# A nanobody against a RelE/StbE family toxin

The surface this nanobody covers combines helices, an exposed strand edge and the N-terminal loop of its target, a bacterial addiction module toxin of the RelE/StbE family. All structures and binding outcomes here are model outputs, not measurements.

Target sequence: MPWGVKLKTGAAKAINKLDKPVRDRIKTFLAQLAEQDNPRINGKALQGKLSAYWRYRVGDYRLICQIQDDELIVLVVELGHRKDVYRDKH

Starting nanobody: QVQLVETGGGLVQTGGSLRLSCKASGRTSSIDTMGWFRQAPGKERDFVAKISWRSGSTTYADSVKGRFTISRDNASNMVYLLMNNLKPEDTAVYYCAALPFSTDSDYFPVYYHYWGQGTQVTVSS

Folding the sequences together gives this model.
């Protein structure tokens, strides 16, 4: 069963603001993620307050996702530089 | 990986019709949305129409509503753009594009990952 990838509006806006080389790397990663049979292979479950979330790394950037197994959707809720991604949630 | 090939462009008189076709190949199960964009000389690439691969839901740019129809055949991995009542301002290179994820911003070309080479449509007076 192919998984869908969905971007929340904030994550989409964050992609648009990136320099083109970084944006292209992230778009390539999202395309590869959409091809995976198991979305968890290249990511890591977060801990603590964020334990419902899953993280992916692309260079210095992080994608924070909810994996919605019932819907077969990886929902990208946040994207940002590694220094910025965890601060607003805590 | 997805490859896209457009066909069906050409020269047509004002008021005429054309149908563009886009064949998708490769890992097409990852496609979420297919779209058509167009670029006139000296202009940026503009949204024309899109269709959701899963639901068949369609959206059109205001400038083409009522004249253009996007449709799909998922069994053949084809997307079509039927263009009726063509006008000189419709003259452009038309591009098929595919988006491997969904977003509310899918009428901006910056998000589309896969692109065809384009097909020229010229509408004469």
């Amino acid at each position: 069963m192919p998984w869908g990838v969905k971007l929340k509006t904030g994550a989409a806006k964050a992609i648009n603001k990136l320099d083109k080389p970084v944006r292209d790397r992230i778009k390539t990663f999202l395309a590869q993620l959409a091809e995976q049979d198991n979305p968890r292979i290249n990511g890591k479950a977060l801990q603590g307050k964020l334990s419902a979330y899953w993280r992916y790394r692309v260079g210095d950037y992080r994608l924070i996702c909810q994996i919605q197994d019932d819907e077969l959707i990886v929902l990208v809720v946040e994207l940002g530089h590694r220094k910025d991604v965890y601060r607003d949630k805590h | 990986q997805v490859q896209l090939v457009e066909t069906g462009g050409g020269l047509v008189q004002t008021g005429g019709s054309l149908r563009l076709s886009c064949k998708a190949s490769g890992r097409t199960s990852s496609i979420d949305t297919m779209g058509w964009f167009r670029q006139a000389p000296g202009k940026e690439r503009d949204f024309v129409a899109k269709i959701s691969w899963r639901s068949g839901s369609t959206t059109y740019a205001d400038s083409v509503k009522g004249r253009f129809t996007i449709s799909r055949d998922n069994a053949s991995n084809m997307v079509y753009l039927l263009m009726n009542n063509l006008k000189p301002e419709d003259t452009a290179v038309y591009y098929c594009a595919a988006l491997p994820f969904s977003t509310d911003s899918d009428y901006f070309p910056v998000y589309y990952h896969y692109w065809g080479q384009g097909t020229q449509v010229t509408v004469s007076s």

Numbering runs sequentially along each chain, without an antibody scheme. The binder's CDR3 pairs with the target's strand at V5 and L7 and reaches helical residues from A12 to E35, while CDR1 lies by A34 and E35. Each variant is made from the incumbent, the best design so far, and compared with it.

## V to E at position 110

What does this substitution do to binding? Predicted binding is greatly reduced. The binder's V110, in CDR3, rests against the target's R23 and hydrogen-bonds through its backbone to K27. Glutamate might seem suited to these basic neighbours, but the variant cannot be placed reliably, leaving the cause unclear.

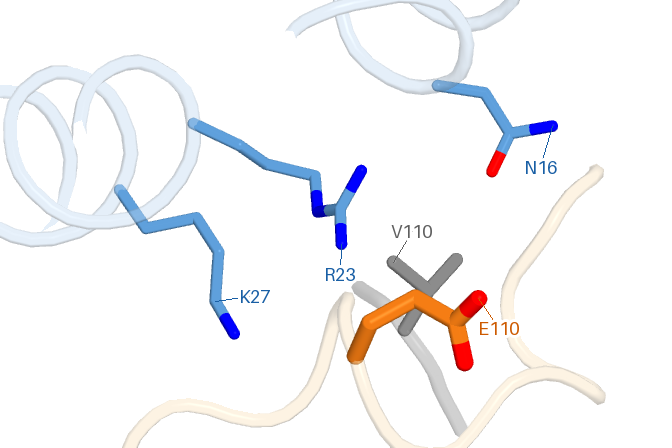
V to E at position 110 near N16, R23 and K27, with the old side chain gray, the new orange and target residues blue. Throughout, dashed lines are the polar contacts of just the one model drawn; the text counts only contacts that most of the models share.

## Y to W at position 112

How does this variant compare with the incumbent? Its predicted affinity falls short. The binder's Y112 meets the target's K27 only through its backbone, and the tryptophan variant's placement is uncertain. The larger ring may disturb CDR3's shape.

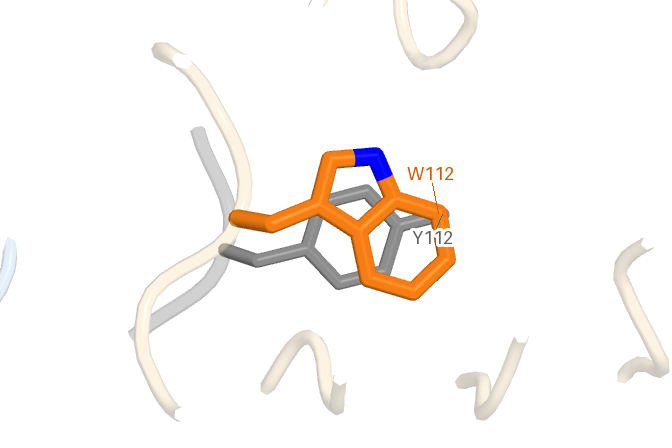
Y to W at position 112, with no target residue near enough to draw.

## P to D at position 100, F to K at 101, Y to M at 112

Where does this variant stand? Far behind the incumbent in predicted binding. The binder's P100 touches the target's A31, and F101 sits against V5, L7 and L30. Charges plausibly suit these nonpolar contacts poorly, but Y112 changes too, and no dependable complex emerges to separate the effects.

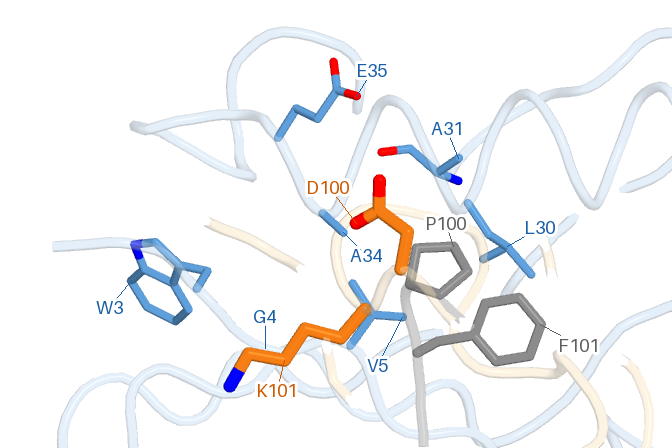
P to D at 100 and F to K at 101, overlaid on the earlier pose near W3, G4, V5, L30, A31, A34 and E35.

## F to Y at position 101

Does this make the association less stable? Yes, predicted stability drops. Tyrosine adds a hydroxyl to the ring lying against the target's V5, L7 and L30. The variant's pose is uncertain, but this hydrophobic patch may offer the hydroxyl no partner.

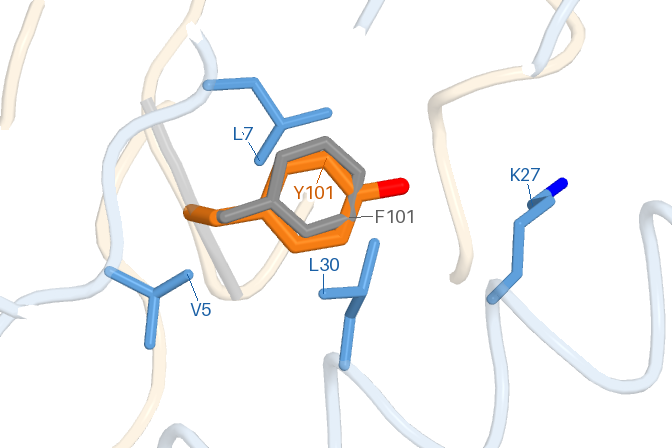
F to Y at position 101 near V5, L7, K27 and L30.

## Y to L at position 111

What is the consequence for binding? Predicted binding is essentially unaltered, and the incumbent stays. The binder's Y111 hydrogen-bonds to the target's A12 backbone and touches A12, I15 and N16; leucine keeps only I15. Elsewhere, the binder's T103 and D104 bond to the target's L7, and D104 forms a salt bridge with K6, perhaps offsetting lost contacts with T28, A34 and E35.

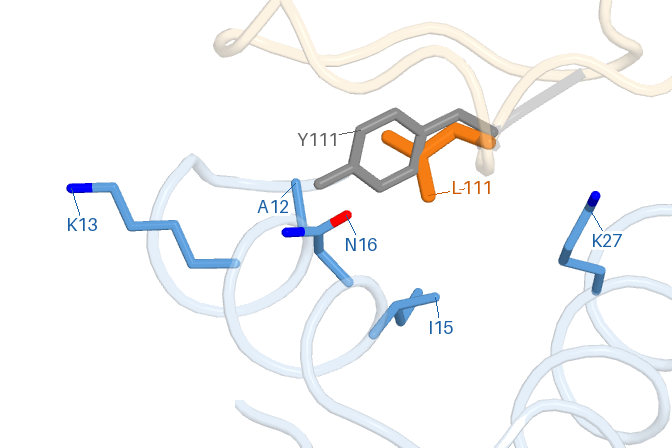
Y to L at position 111 near A12, K13, I15, N16 and K27.

## S to F at position 29, S to L at 105, V to E at 110

How does this variant's affinity compare? It is predicted to outperform the incumbent by far, and all three substitutions carry forward. Both serines only graze the target. Now F29, in CDR1, lies against the target's P2 and E35, L105 covers A12 and K13, and neighbouring D104 hydrogen-bonds to T9. The binder's E110 keeps the backbone bond to K27 but loses the R23 contact. Since glutamate alone fared badly, the added nonpolar surface is the likelier explanation, though neither serine replacement is isolated.

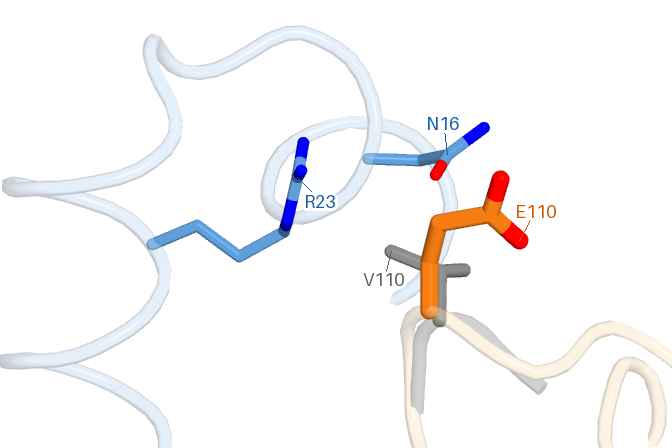
V to E at position 110 near N16 and R23.

## Y to L at position 111, alongside F29, L105 and E110

Where does leucine stand in this setting? Ahead in predicted binding, so it joins the incumbent. The hydrogen bond to the target's A12 goes again, but L111 now touches both I15 and N16, and the binder's T103 settles against L7. With L105 covering A12, tyrosine may be dispensable: a substitution's value can depend on its neighbours.

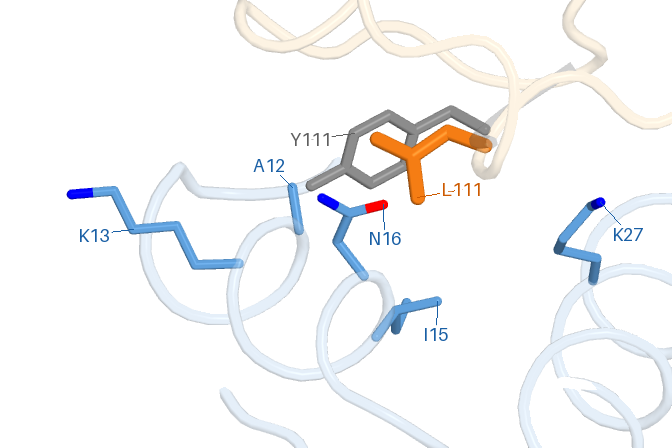
Y to L at position 111 near A12, K13, I15, N16 and K27.

## L to D at position 105

Is the association less stable? Yes, much less, in the prediction. Aspartate abandons the target's A12 and K13 for T9, and the binder's D104 loses its hold on T9. This spot seems to favor nonpolar contact with alanine and lysine's carbon chain over an opposite charge.

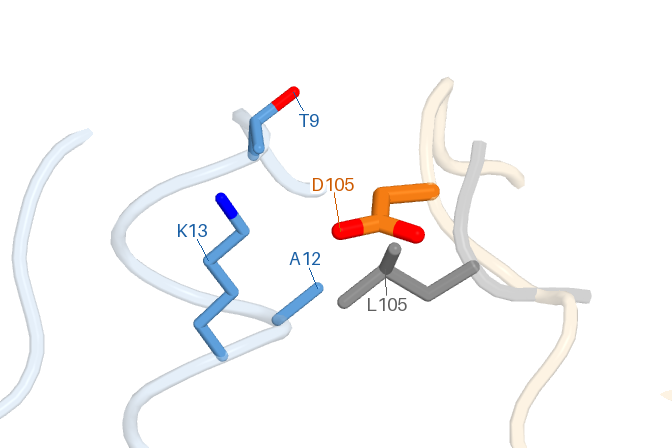
L to D at position 105 near T9, A12 and K13.

## H to W at position 113

What happens to binding? Predicted binding is sharply reduced. In the incumbent, the binder's H113 fits against the target's K27, T28 and A31. Tryptophan may be too bulky for this helix face, though the model cannot settle on a complex.

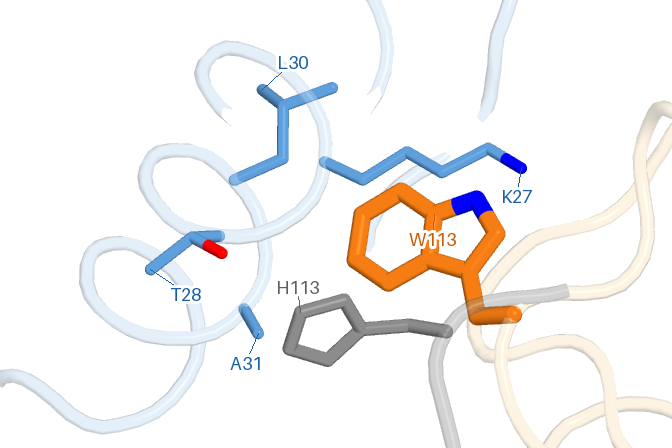
H to W at position 113 near K27, T28, L30 and A31.

## S to F at position 102

How does this variant measure up? Its predicted affinity falls far short. Phenylalanine keeps serine's backbone pairing with the target's V5 and L7 and adds contact with K6. These contacts do not explain the loss, although a large ring might strain the pairing.

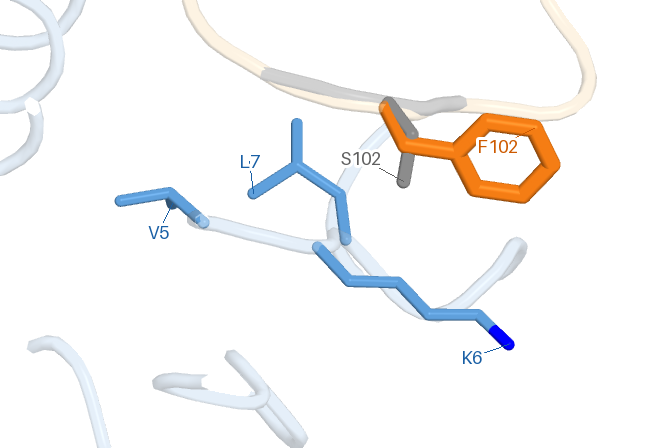
S to F at position 102 near V5, K6 and L7.

## Y to H at position 112

Where does histidine leave the design? Far behind in predicted binding. The backbone bond to the target's K27 survives, and the binder's F108 gains contact with N16, so the contacts offer no explanation. With both histidine and tryptophan faring worse, tyrosine may support the loop itself.

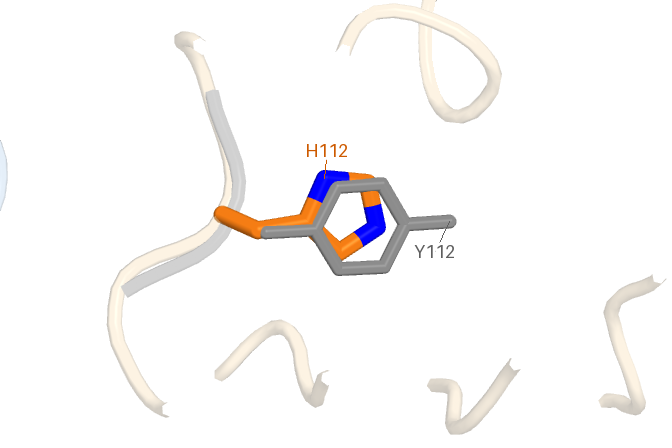
Y to H at position 112, with no target residue within drawing range.

## F to W at position 29, D to S at 104, F to W at 108

Do these destabilise the association? Yes, predicted stability falls steeply. The variant enlarges the rings by the target's P2 and E35 and near N16, and removes the aspartate that bonds to T9. Crowding or the missing bond could matter, but its position on the target is unresolved.

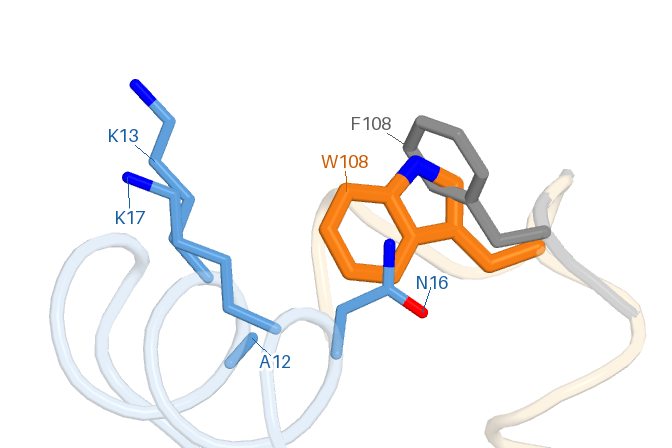
F to W at position 108, overlaid on the earlier pose near A12, K13, N16 and K17.

## L to F at position 105, E to D at 110, Y to Q at 112

What is their combined effect? Predicted binding is much reduced. The binder's D110 gains a salt bridge and backbone bond to the target's R23, and Q112 retains the K27 bond. However, F105 shifts from A12 toward T9, which D104 releases. The new salt bridge does not rescue the combination, and no single substitution can be blamed.

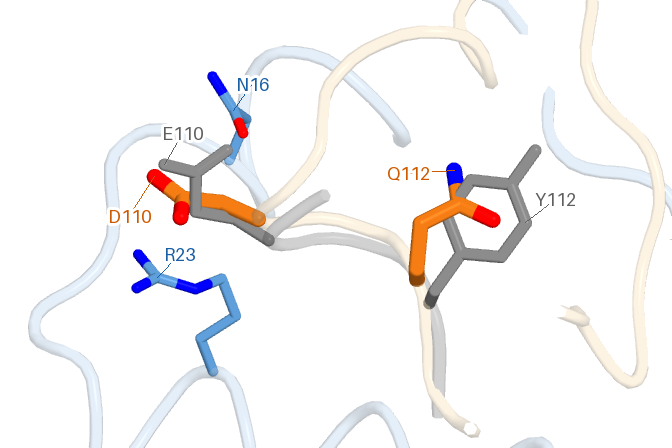
E to D at 110 and Y to Q at 112 near N16 and R23.

## F to S at position 29, E to L at 110, Y to W at 112

How does this combination compare? It falls far short in predicted affinity, with no trustworthy pose. It removes the ring against the target's P2 and E35, puts leucine beside R23, and repeats a tryptophan that was unfavorable alone. Their separate shares are unknown.

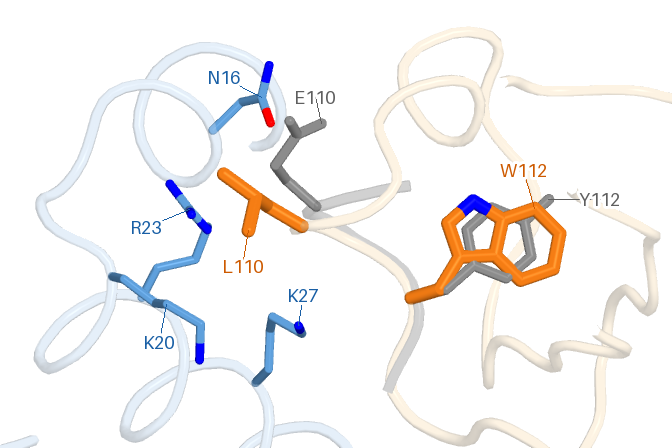
E to L at 110 and Y to W at 112, overlaid on the earlier pose near N16, K20, R23 and K27.

## F to L at position 108

Where does this variant stand? Ahead in predicted binding, and it becomes the incumbent. The binder's F108 only brushes the target's N16, whereas leucine nestles against it. A smaller, branched side chain appears to fit this helix surface better.

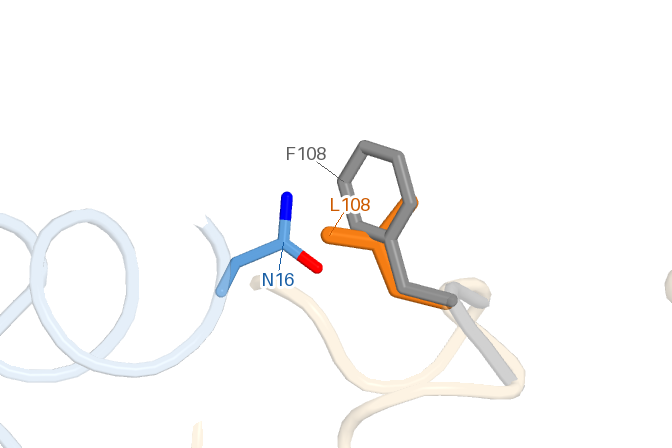
F to L at position 108 beside N16.

## L to D at position 111

Does this weaken the association? Yes, greatly, according to the model. The binder's L111 lies against the target's I15 and N16, and the aspartate variant has no clear placement. Tyrosine and leucine both offer I15 nonpolar surface, whereas a carboxylate there would probably be costly to bury.

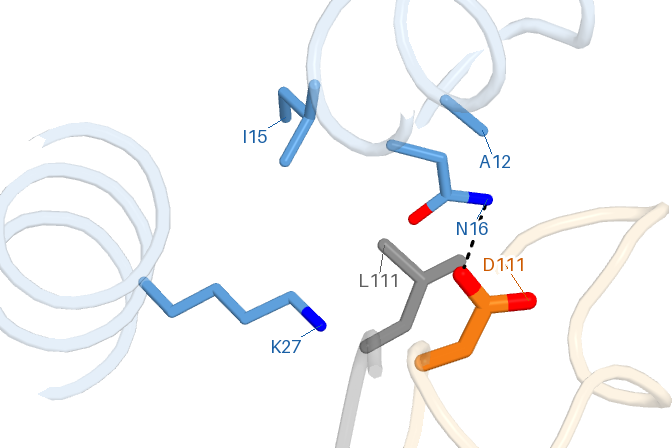
L to D at position 111 near A12, I15, N16 and K27.

## F to Y at position 101, S to F at 102, T to V at 103

What do these do to binding? Predicted binding is heavily reduced. The binder's Y101 keeps the hydrophobic patch, F102 adds the target's K6, V103 closes on L7, and R54 reaches P2 and I73. Yet the binder's Q1 and R27 lose E35, and F29 loses P2. The first two substitutions were each unfavorable alone, so valine's effect remains unknown.

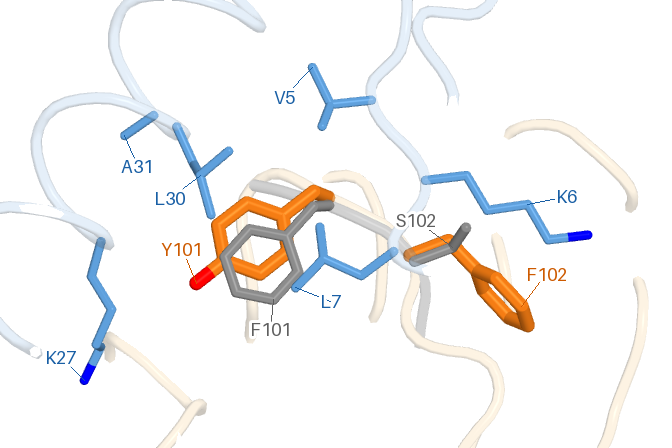
F to Y at 101 and S to F at 102 near V5, K6, L7, K27, L30 and A31.

## P to K at position 100

How does lysine compare with the incumbent's proline? It falls short in predicted affinity. The binder's K100 keeps the target's A31 and forms a salt bridge with E35, while S30 and H113 gain hydrogen bonds. But the binder's Q1 and R27 lose E35, and F29 leaves P2. Lysine may merely displace existing partners while sacrificing proline's rigidity.

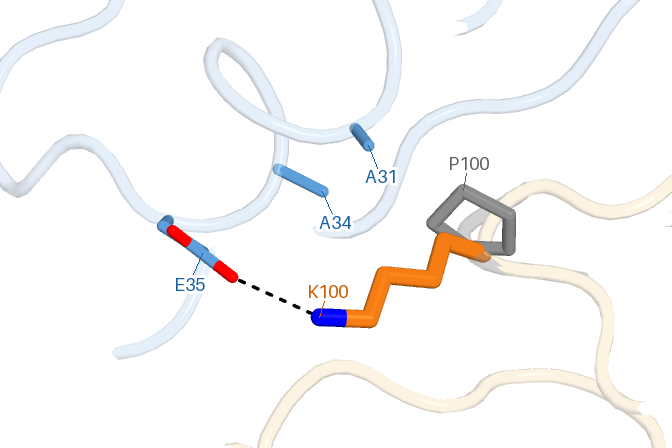
P to K at position 100 near A31, A34 and E35.

## What this target wants from a binder

The best design carries F29, L105, L108, E110 and L111. It is predicted to bind far better than the start, with a confidently modelled interface.

Final nanobody: QVQLVETGGGLVQTGGSLRLSCKASGRTFSIDTMGWFRQAPGKERDFVAKISWRSGSTTYADSVKGRFTISRDNASNMVYLLMNNLKPEDTAVYYCAALPFSTDLDYLPELYHYWGQGTQVTVSS

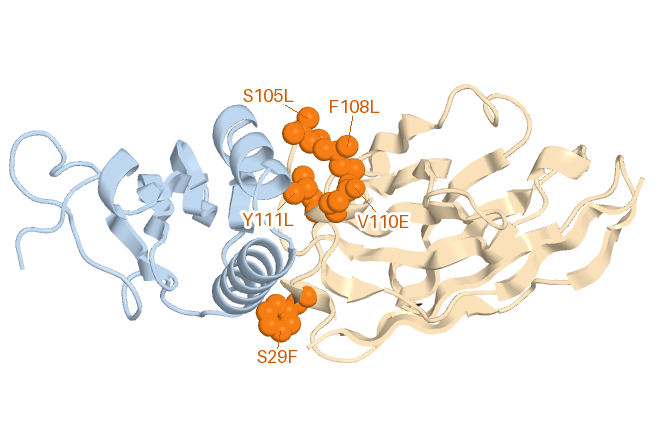
The final complex, with the target pale blue, the binder pale orange and side chains changed from the start as orange spheres.

The predictions favor a CDR3 anchored at the target's strand, with F101 against V5, L7 and L30 and a small S102 pairing through its backbone. Along the adjoining helix, they favor leucines: 105 on A12 and K13, 108 on N16, and 111 on I15 and N16, with the binder's D104 bonding to T9.

They also favor keeping the binder's P100 and H113 by the target's A31, and Y112, whose backbone holds K27. In CDR1, F29 covers the target's P2 and E35, and R27 forms a salt bridge with E35. Glutamate at 110 succeeds only in combination, so it is no general preference.

The predictions argue against acids at 105 and 111, a hydroxyl at 101, bulky rings at 102 and 113, and replacing Y112. Well-fitted nonpolar contact tends to fare better than an added salt bridge that comes with lost contacts elsewhere.